Student: The target is head completion nuclease: MRWLDNHPDVKKWNSEEVVIPYFSNADGKKRRYFMDFWVLWNNGKQFLFEVKPAKETRAPIRPSQMTTAAKKRYINEAYTWSVNHDKWKATVAFAQKNDIEFRLLTENSLKKLGWKG

The starting minibinder is: SRRLRRLLAMSERARRAYIDSFSPREQREYSSLLSSAIRFYTREGDYDLALRYADILIYLKKSIRARAA

The two are predicted to dock like this:
């Protein structure tokens, strides 16, 4: 991440090194996933960042016309969003326990150059 | 399952009220049931039924989030 390397207020960061355990209701199993970024600011604040397209951060919208292809796409999006919901719930709990802040980054957040969306 | 068929038989308003009353245990149990049903009926090619369960799963997750806020 080039902008992290160049950001004057970032002391350290890593990518795909922080591991979050979560219970996947979709699988009925404990799973693990890797956080896109961990960032330590010069003021001591720690952040966990997950990068996702903005549409994946919201529940999918039911299309007006339900062709077979549209049904399959909507079903897949609903399932993916439900899995992300489980992951992000666990990530928030992990962050709160460790006094870290969790943020979702989307194309809109990056356009604003804002960590706080 | 019988619990999922019961959900399908409810009106939209009744289903929402029922889901909004779920305990944390019910939230987890129904999340798993709905996820399994979606995978099963998608694999079987019954996209209409899989879609009905997907709509319900979306509402359940929104209900969980709203109550946690």
């Amino acid at each position: 991440m080039r902008w992290l390397d160049n950001h004057p207020d970032v002391k350290k960061w890593n990518s795909e090194e922080v591991v979050i355990p979560y219970f996947s209701n979709a699988d009925g199993k404990k799973r693990r996933y890797f956080m896109d970024f961990w960032v330590l600011w010069n003021n001591g604040k720690q952040f966990l960042f997950e990068v996702k397209p903005a549409k994946e951060t919201r529940a999918p919208i039911r299309p007006s016309q339900m062709t077979t292809a549209a049904k399959k796409r909507y079903i897949n999006e609903a399932y993916t969003w439900s899995v992300n919901h489980d992951k992000w719930k666990a990530t928030v709990a992990f962050a709160q326990k460790n006094d870290i802040e969790f943020r979702l980054l989307t194309e809109n957040s990056l356009k604003k150059l804002g960590w706080k969306g | 399952s019988r619990r999922l068929r019961r959900l399908l038989a409810m009106s939209e308003r009744a289903r929402r009220a029922y889901i909004d009353s779920f305990s944390p245990r019910e939230q987890r149990e129904y999340s798993s049931l709905l996820s399994s049903a979606i995978r099963f009926y998608t694999r079987e090619g019954d996209y209409d039924l899989a879609l009905r369960y997907a709509d319900i799963l979306i509402y359940l997750k929104k209900s969980i989030r709203a109550r946690a806020a």

Tutor: Every structure and every effect on binding here is computed, not measured.

Student: With glutamate in place of the binder's Ala50, does it attach better?

Tutor: No, it is predicted to attach far less well. Ala50 rests against the target's Ile75, and the variant has no reliable bound arrangement. A longer, charged side chain probably suits that greasy spot poorly.

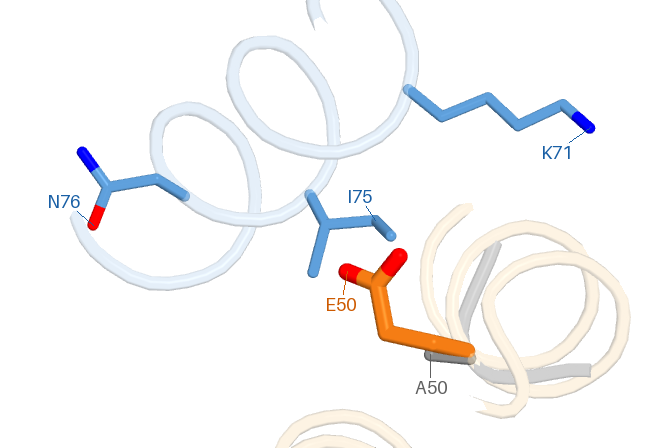
Glutamate (orange) in place of Ala50 (gray), overlaid on the earlier pose near target Lys71, Ile75 and Asn76 (blue). Here and below, any dashes link polar atoms that lie close in one sampled model; the text counts only contacts that most of the models share.

Student: Do glutamate in place of Asp48 and serine in place of Lys61 improve recognition?

Tutor: No, predicted recognition worsens sharply, with no dependable placement. Asp48 pairs with target Lys71, while Lys61 lies against target Trp81, Ser82 and His85 and pairs with Asp86. Glutamate keeps its charge, so I suspect the lost lysine, though neither edit is isolated.

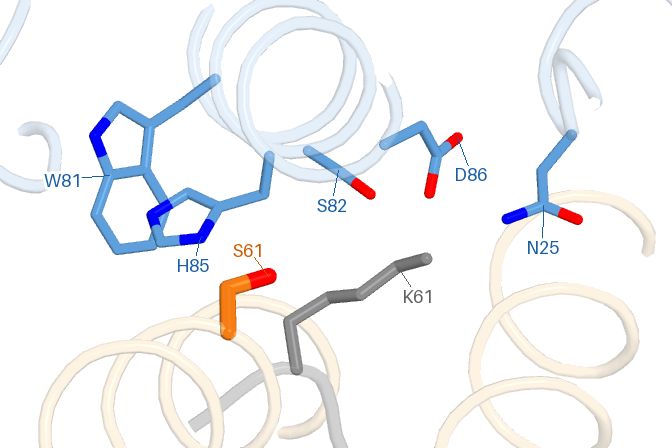
Serine in place of Lys61, near target Trp81, Ser82, His85 and Asp86.

Student: Should I expect proline in place of Ala54 and leucine in place of Ile58 to change binding?

Tutor: Expect it to stay intact. Proline meets target Tyr74 and Ile75, while leucine keeps target Pro60 and Ala78 and trades Tyr74 for Trp81. The start remains the running best.

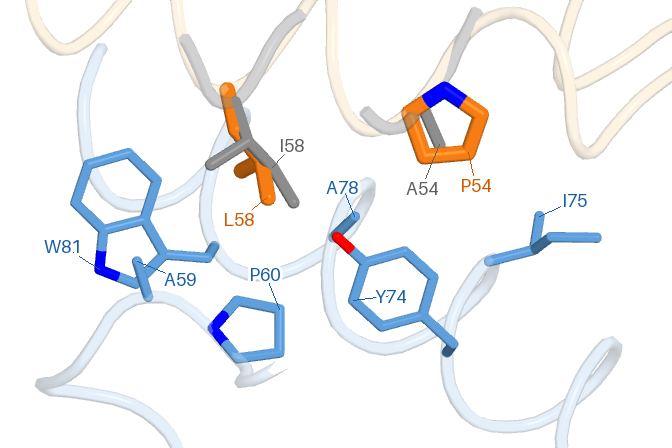
Proline and leucine in place of Ala54 and Ile58, near target Tyr74, Ile75 and Trp81.

Student: Is the design with alanine in place of Ile38 and threonine in place of Ala50 the better binder?

Tutor: No, it is predicted far worse, and its position is uncertain. Ile38 only grazes target Ile75 and Tyr79. Shrinking it while adding a hydroxyl beside Ile75 may spoil a nonpolar patch.

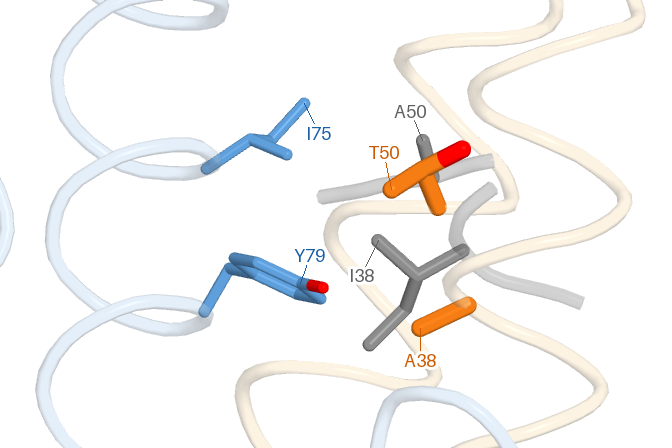
Alanine and threonine in place of Ile38 and Ala50, near target Ile75 and Tyr79.

Student: Imagine glutamate in place of Arg39 and valine in place of Ile64. How would affinity compare?

Tutor: Predicted affinity is roughly unchanged. Glutamate loses arginine's hydrogen bond to the target's Ala26 backbone but still bonds to Tyr79. The shorter valine gives up contact with target His85. Neither is kept.

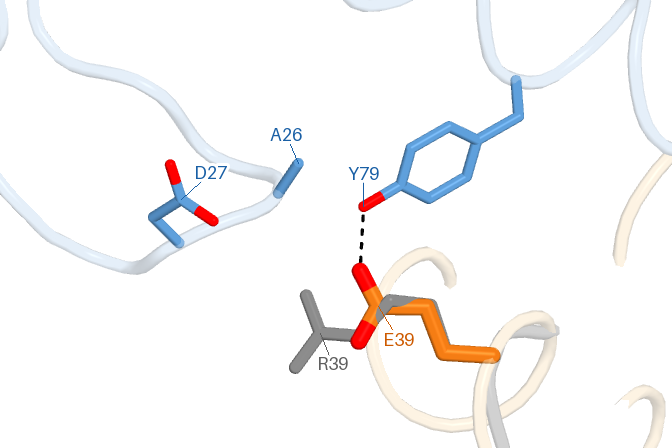
Glutamate in place of Arg39, near target Ala26 and Tyr79.

Student: With phenylalanine in place of Leu51 and glycine in place of Arg65, does it attach better?

Tutor: Yes, it is predicted to, and this becomes the running best. Phenylalanine keeps leucine's contacts with target Arg62, Met66, Lys71, Tyr74 and Ile75 and adds Pro63. Binder Ala54 also settles against Ile75. Position 65 only skims target His85 either way, so the ring filling its pocket is the likelier cause.

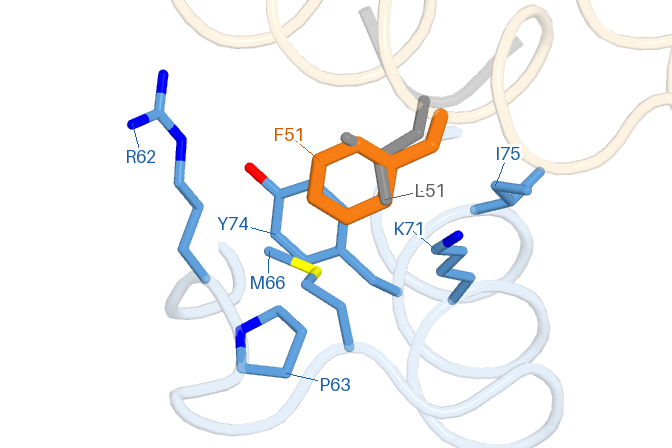
Phenylalanine in place of Leu51, among target Pro63, Met66, Tyr74 and Ile75.

Student: On that design, do glutamate in place of Arg39 and valine in place of Leu57 improve recognition?

Tutor: No, modelled recognition is unaffected, and neither is kept. Glutamate again holds target Tyr79 without bonding to Ala26, suggesting that bond is dispensable. Valine touches target Ser82 as leucine does.

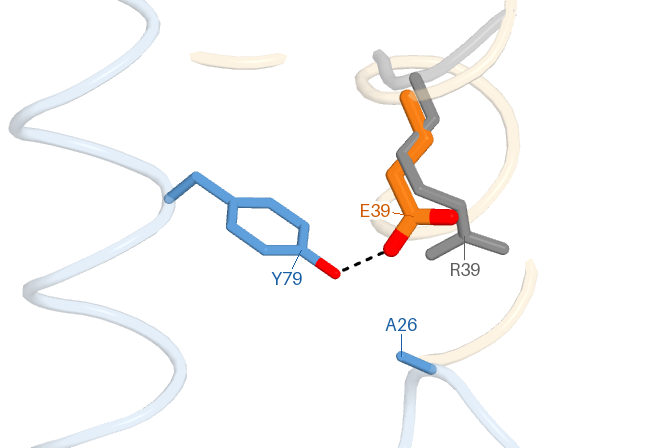
Glutamate in place of Arg39, beside target Ala26 and Tyr79.

Student: Should valine in place of Ile58 and serine in place of Gly65 change binding?

Tutor: Yes, the predicted change is for the better, and both carry forward. Valine keeps target Pro60 and Ala78 but leaves Tyr74. Serine's hydroxyl bonds to target His85, which glycine hardly reaches, and binder Ile38 now meets target Tyr79. Either edit could be responsible.

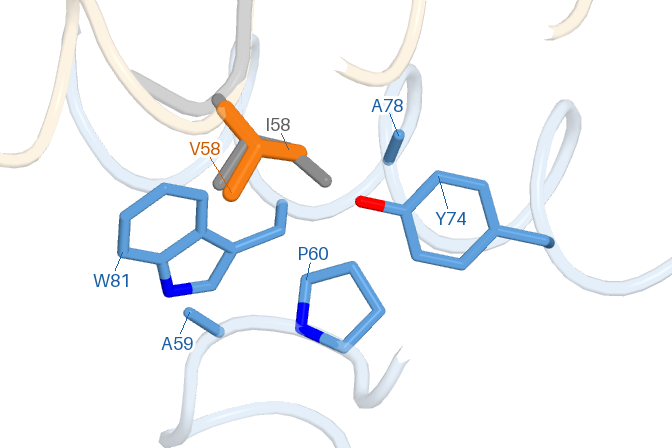
Valine in place of Ile58, near target Pro60, Tyr74 and Ala78.

Student: Do leucine in place of Arg16 and glutamate in place of Asp55 make a better binder?

Tutor: No, it is predicted comparable, so the running best stands. Leucine removes a positive charge near target Arg62. Glutamate keeps aspartate's salt bridge to Arg62 but loses the hydrogen bond to target Tyr74, and binder Glu12 loses its own bridge. These effects may cancel.

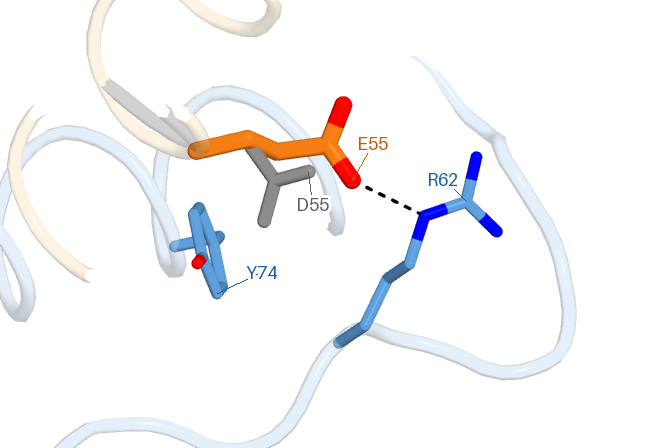
Glutamate in place of Asp55, near target Arg62 and Tyr74.

Student: Imagine methionine in place of Ile38 and phenylalanine in place of Ala50. How would affinity compare?

Tutor: Predicted affinity is far lower, with no trustworthy complex. Ile38 lies against target Tyr79 and Ala50 against target Ile75. There is probably no room for a ring at 50, though methionine may contribute.

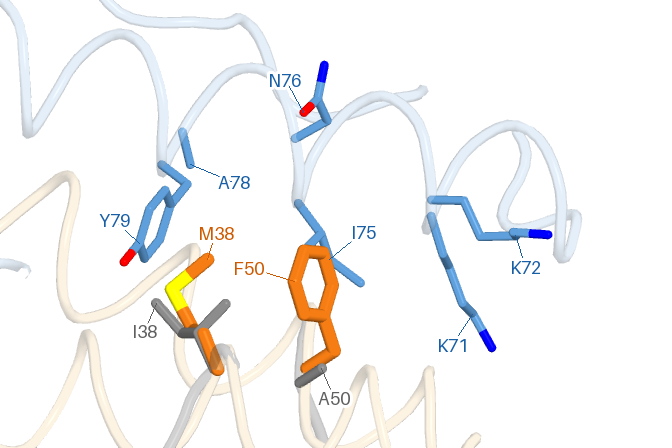
Methionine and phenylalanine in place of Ile38 and Ala50, overlaid on the earlier pose near target Ile75 and Tyr79.

Student: With alanine in place of Glu12 and glutamate in place of Lys62, does it attach better?

Tutor: No, it is modelled about as before, and neither is kept. Alanine forfeits the salt bridge to target Arg62, but binder Arg16 no longer sits near that like charge. The new glutamate leans on target Ala59 and Trp81, which lysine only brushes.

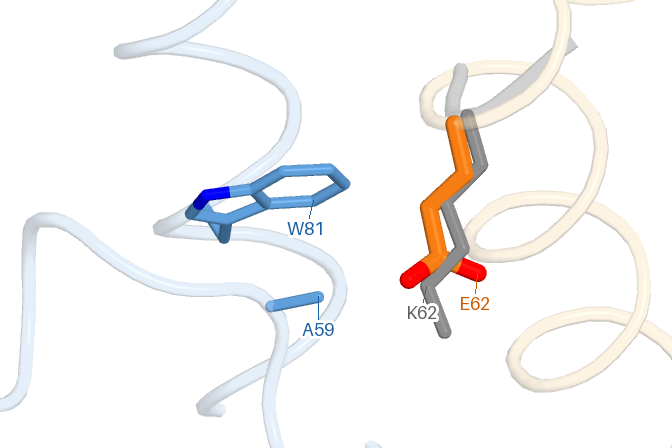
Glutamate in place of Lys62, near target Ala59 and Trp81.

Student: Do phenylalanine in place of Leu57 and aspartate in place of Ser65 improve recognition?

Tutor: No, predicted recognition is unaffected, so the running best stays. Phenylalanine still touches target Ser82, and aspartate still hydrogen-bonds to target His85, so each seems to do its predecessor's job.

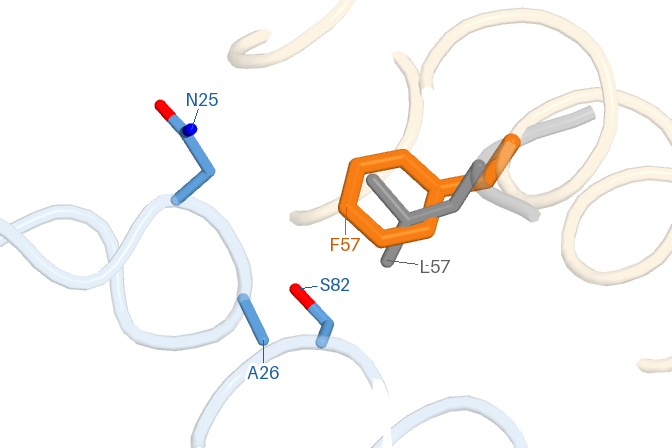
Phenylalanine in place of Leu57, near target Asn25, Ala26 and Ser82.

Student: Should valine in place of Ala50 and tryptophan in place of Phe51 change binding?

Tutor: Expect it to stay intact, with neither carried forward. Valine keeps the contact with target Ile75, so a modest nonpolar group apparently fits. Tryptophan holds target Met66, Lys71 and Ile75 but, despite its size, loses Pro63 and Tyr74.

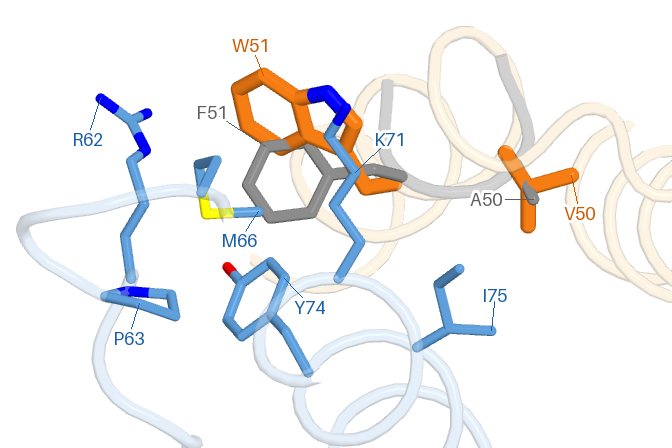
Valine and tryptophan in place of Ala50 and Phe51, near target Met66, Lys71 and Ile75.

Student: Is the design with phenylalanine in place of Ser35 the better binder?

Tutor: Yes, it is predicted better and becomes the running best. Serine scarcely reaches target Asn25, Ala26 and Tyr79. The ring lies against all of them, plus Ser82 and Val83, apparently filling a gap between the target's loop and helix.

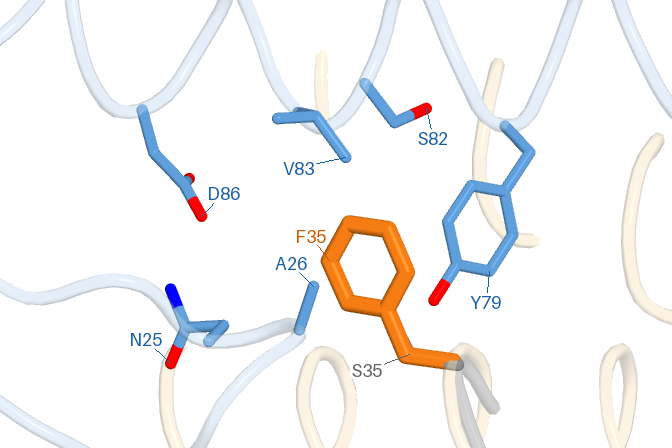
Phenylalanine in place of Ser35, among target Asn25, Ala26, Tyr79, Ser82 and Val83.

Student: Imagine arginine in place of both Glu12 and Leu57. How would affinity compare?

Tutor: Computed affinity is far lower. At 12, a salt bridge with target Arg62 becomes a meeting of like charges. At 57, packing against target Ser82 becomes a hydrogen bond, and the binder also loses contacts with target Asn25. Repulsion and disturbed packing could both matter.

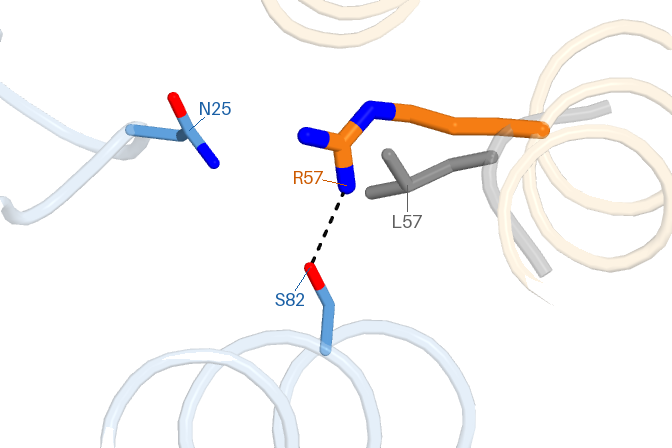
Arginine in place of Leu57, near target Asn25 and Ser82.

Student: With asparagine in place of Phe35, does it attach better?

Tutor: No, it is predicted to attach less well. The smaller, polar asparagine keeps target Asn25 and Ala26 but loses Tyr79, Ser82 and Val83, supporting the idea that spanning loop and helix matters.

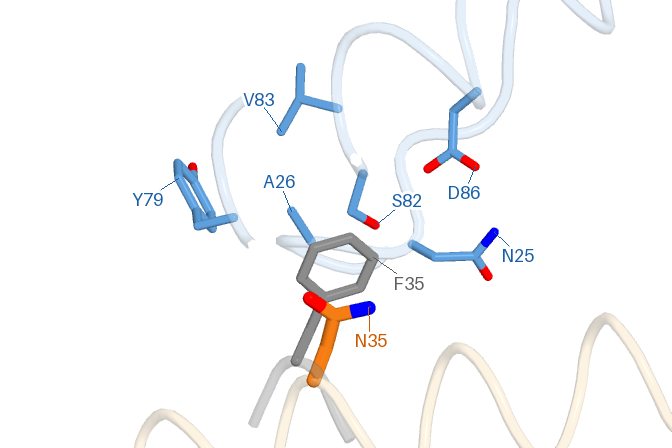
Asparagine in place of Phe35, near target Asn25, Ala26, Tyr79 and Val83.

Student: Do phenylalanine in place of Ile38 and glycine in place of Lys61 improve recognition?

Tutor: No, predicted recognition worsens. Phenylalanine reaches target Ile75 as well as Tyr79. Glycine keeps only a backbone hydrogen bond to target His85, losing lysine's packing and its salt bridge with Asp86. That loss is the likelier cause, though it is not isolated.

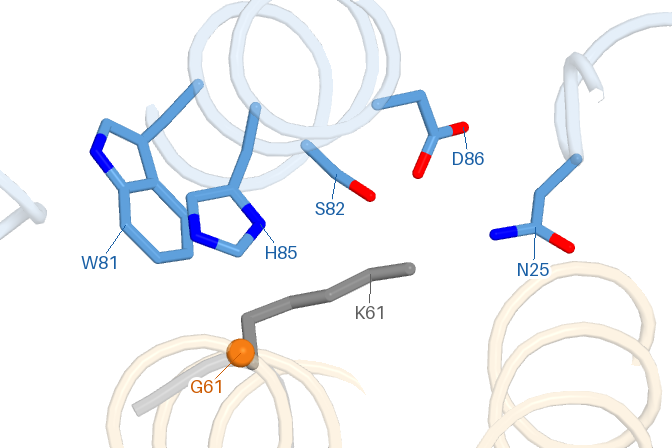
Glycine in place of Lys61, near target Trp81, His85 and Asp86.

Student: Should glycine in place of Ala54 change binding?

Tutor: Expect it to stay intact. Alanine touches target Ile75, while glycine merely grazes target Tyr74 and Ala78, so that methyl group seems to add little. Alanine stays.

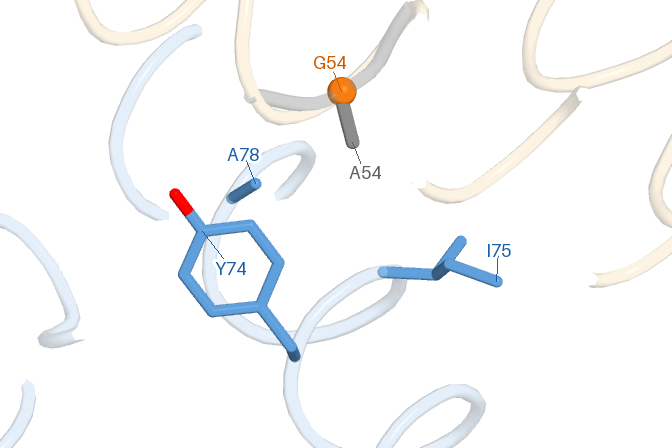
Glycine in place of Ala54, near target Tyr74, Ile75 and Ala78.

Student: Which design is best overall?

Tutor: The one with Phe35, Phe51, Val58 and Ser65, predicted to bind far better than the start: SRRLRRLLAMSERARRAYIDSFSPREQREYSSLLFSAIRFYTREGDYDLAFRYADILVYLKKSISARAA

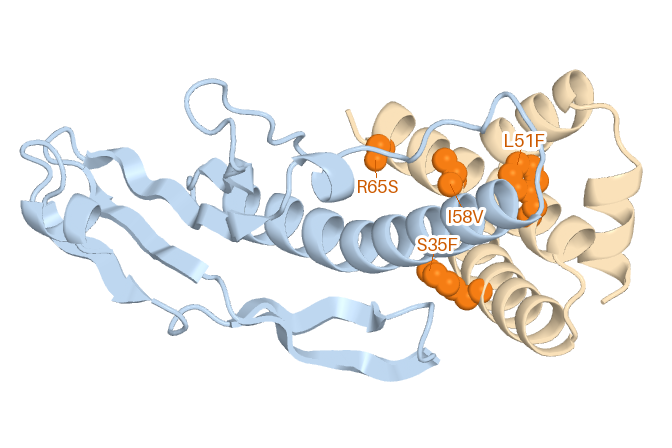
The final complex, with the target pale blue, the binder pale orange and side chains that differ from the start as orange spheres.

Student: What does this target want from a binder?

Tutor: The predictions most clearly favor phenylalanine at binder position 35, spanning the target's Asn25 loop and Tyr79 helix. Paired edits also point to phenylalanine at 51 beside target Pro63 and Tyr74, an aliphatic residue at 58, lysine at 61 facing target Asp86, and a hydrogen-bonding group at 65 for target His85. The best design keeps acids facing target Arg62 and Lys71, while binder positions 39 and 54 appear tolerant.

The predictions favor keeping 50 small and nonpolar, and avoiding charge or a ring there. They also argue against shortening Lys61 or putting arginine at 12 and 57 together, and for caution at Ile38, whose replacements all appear in poorer designs.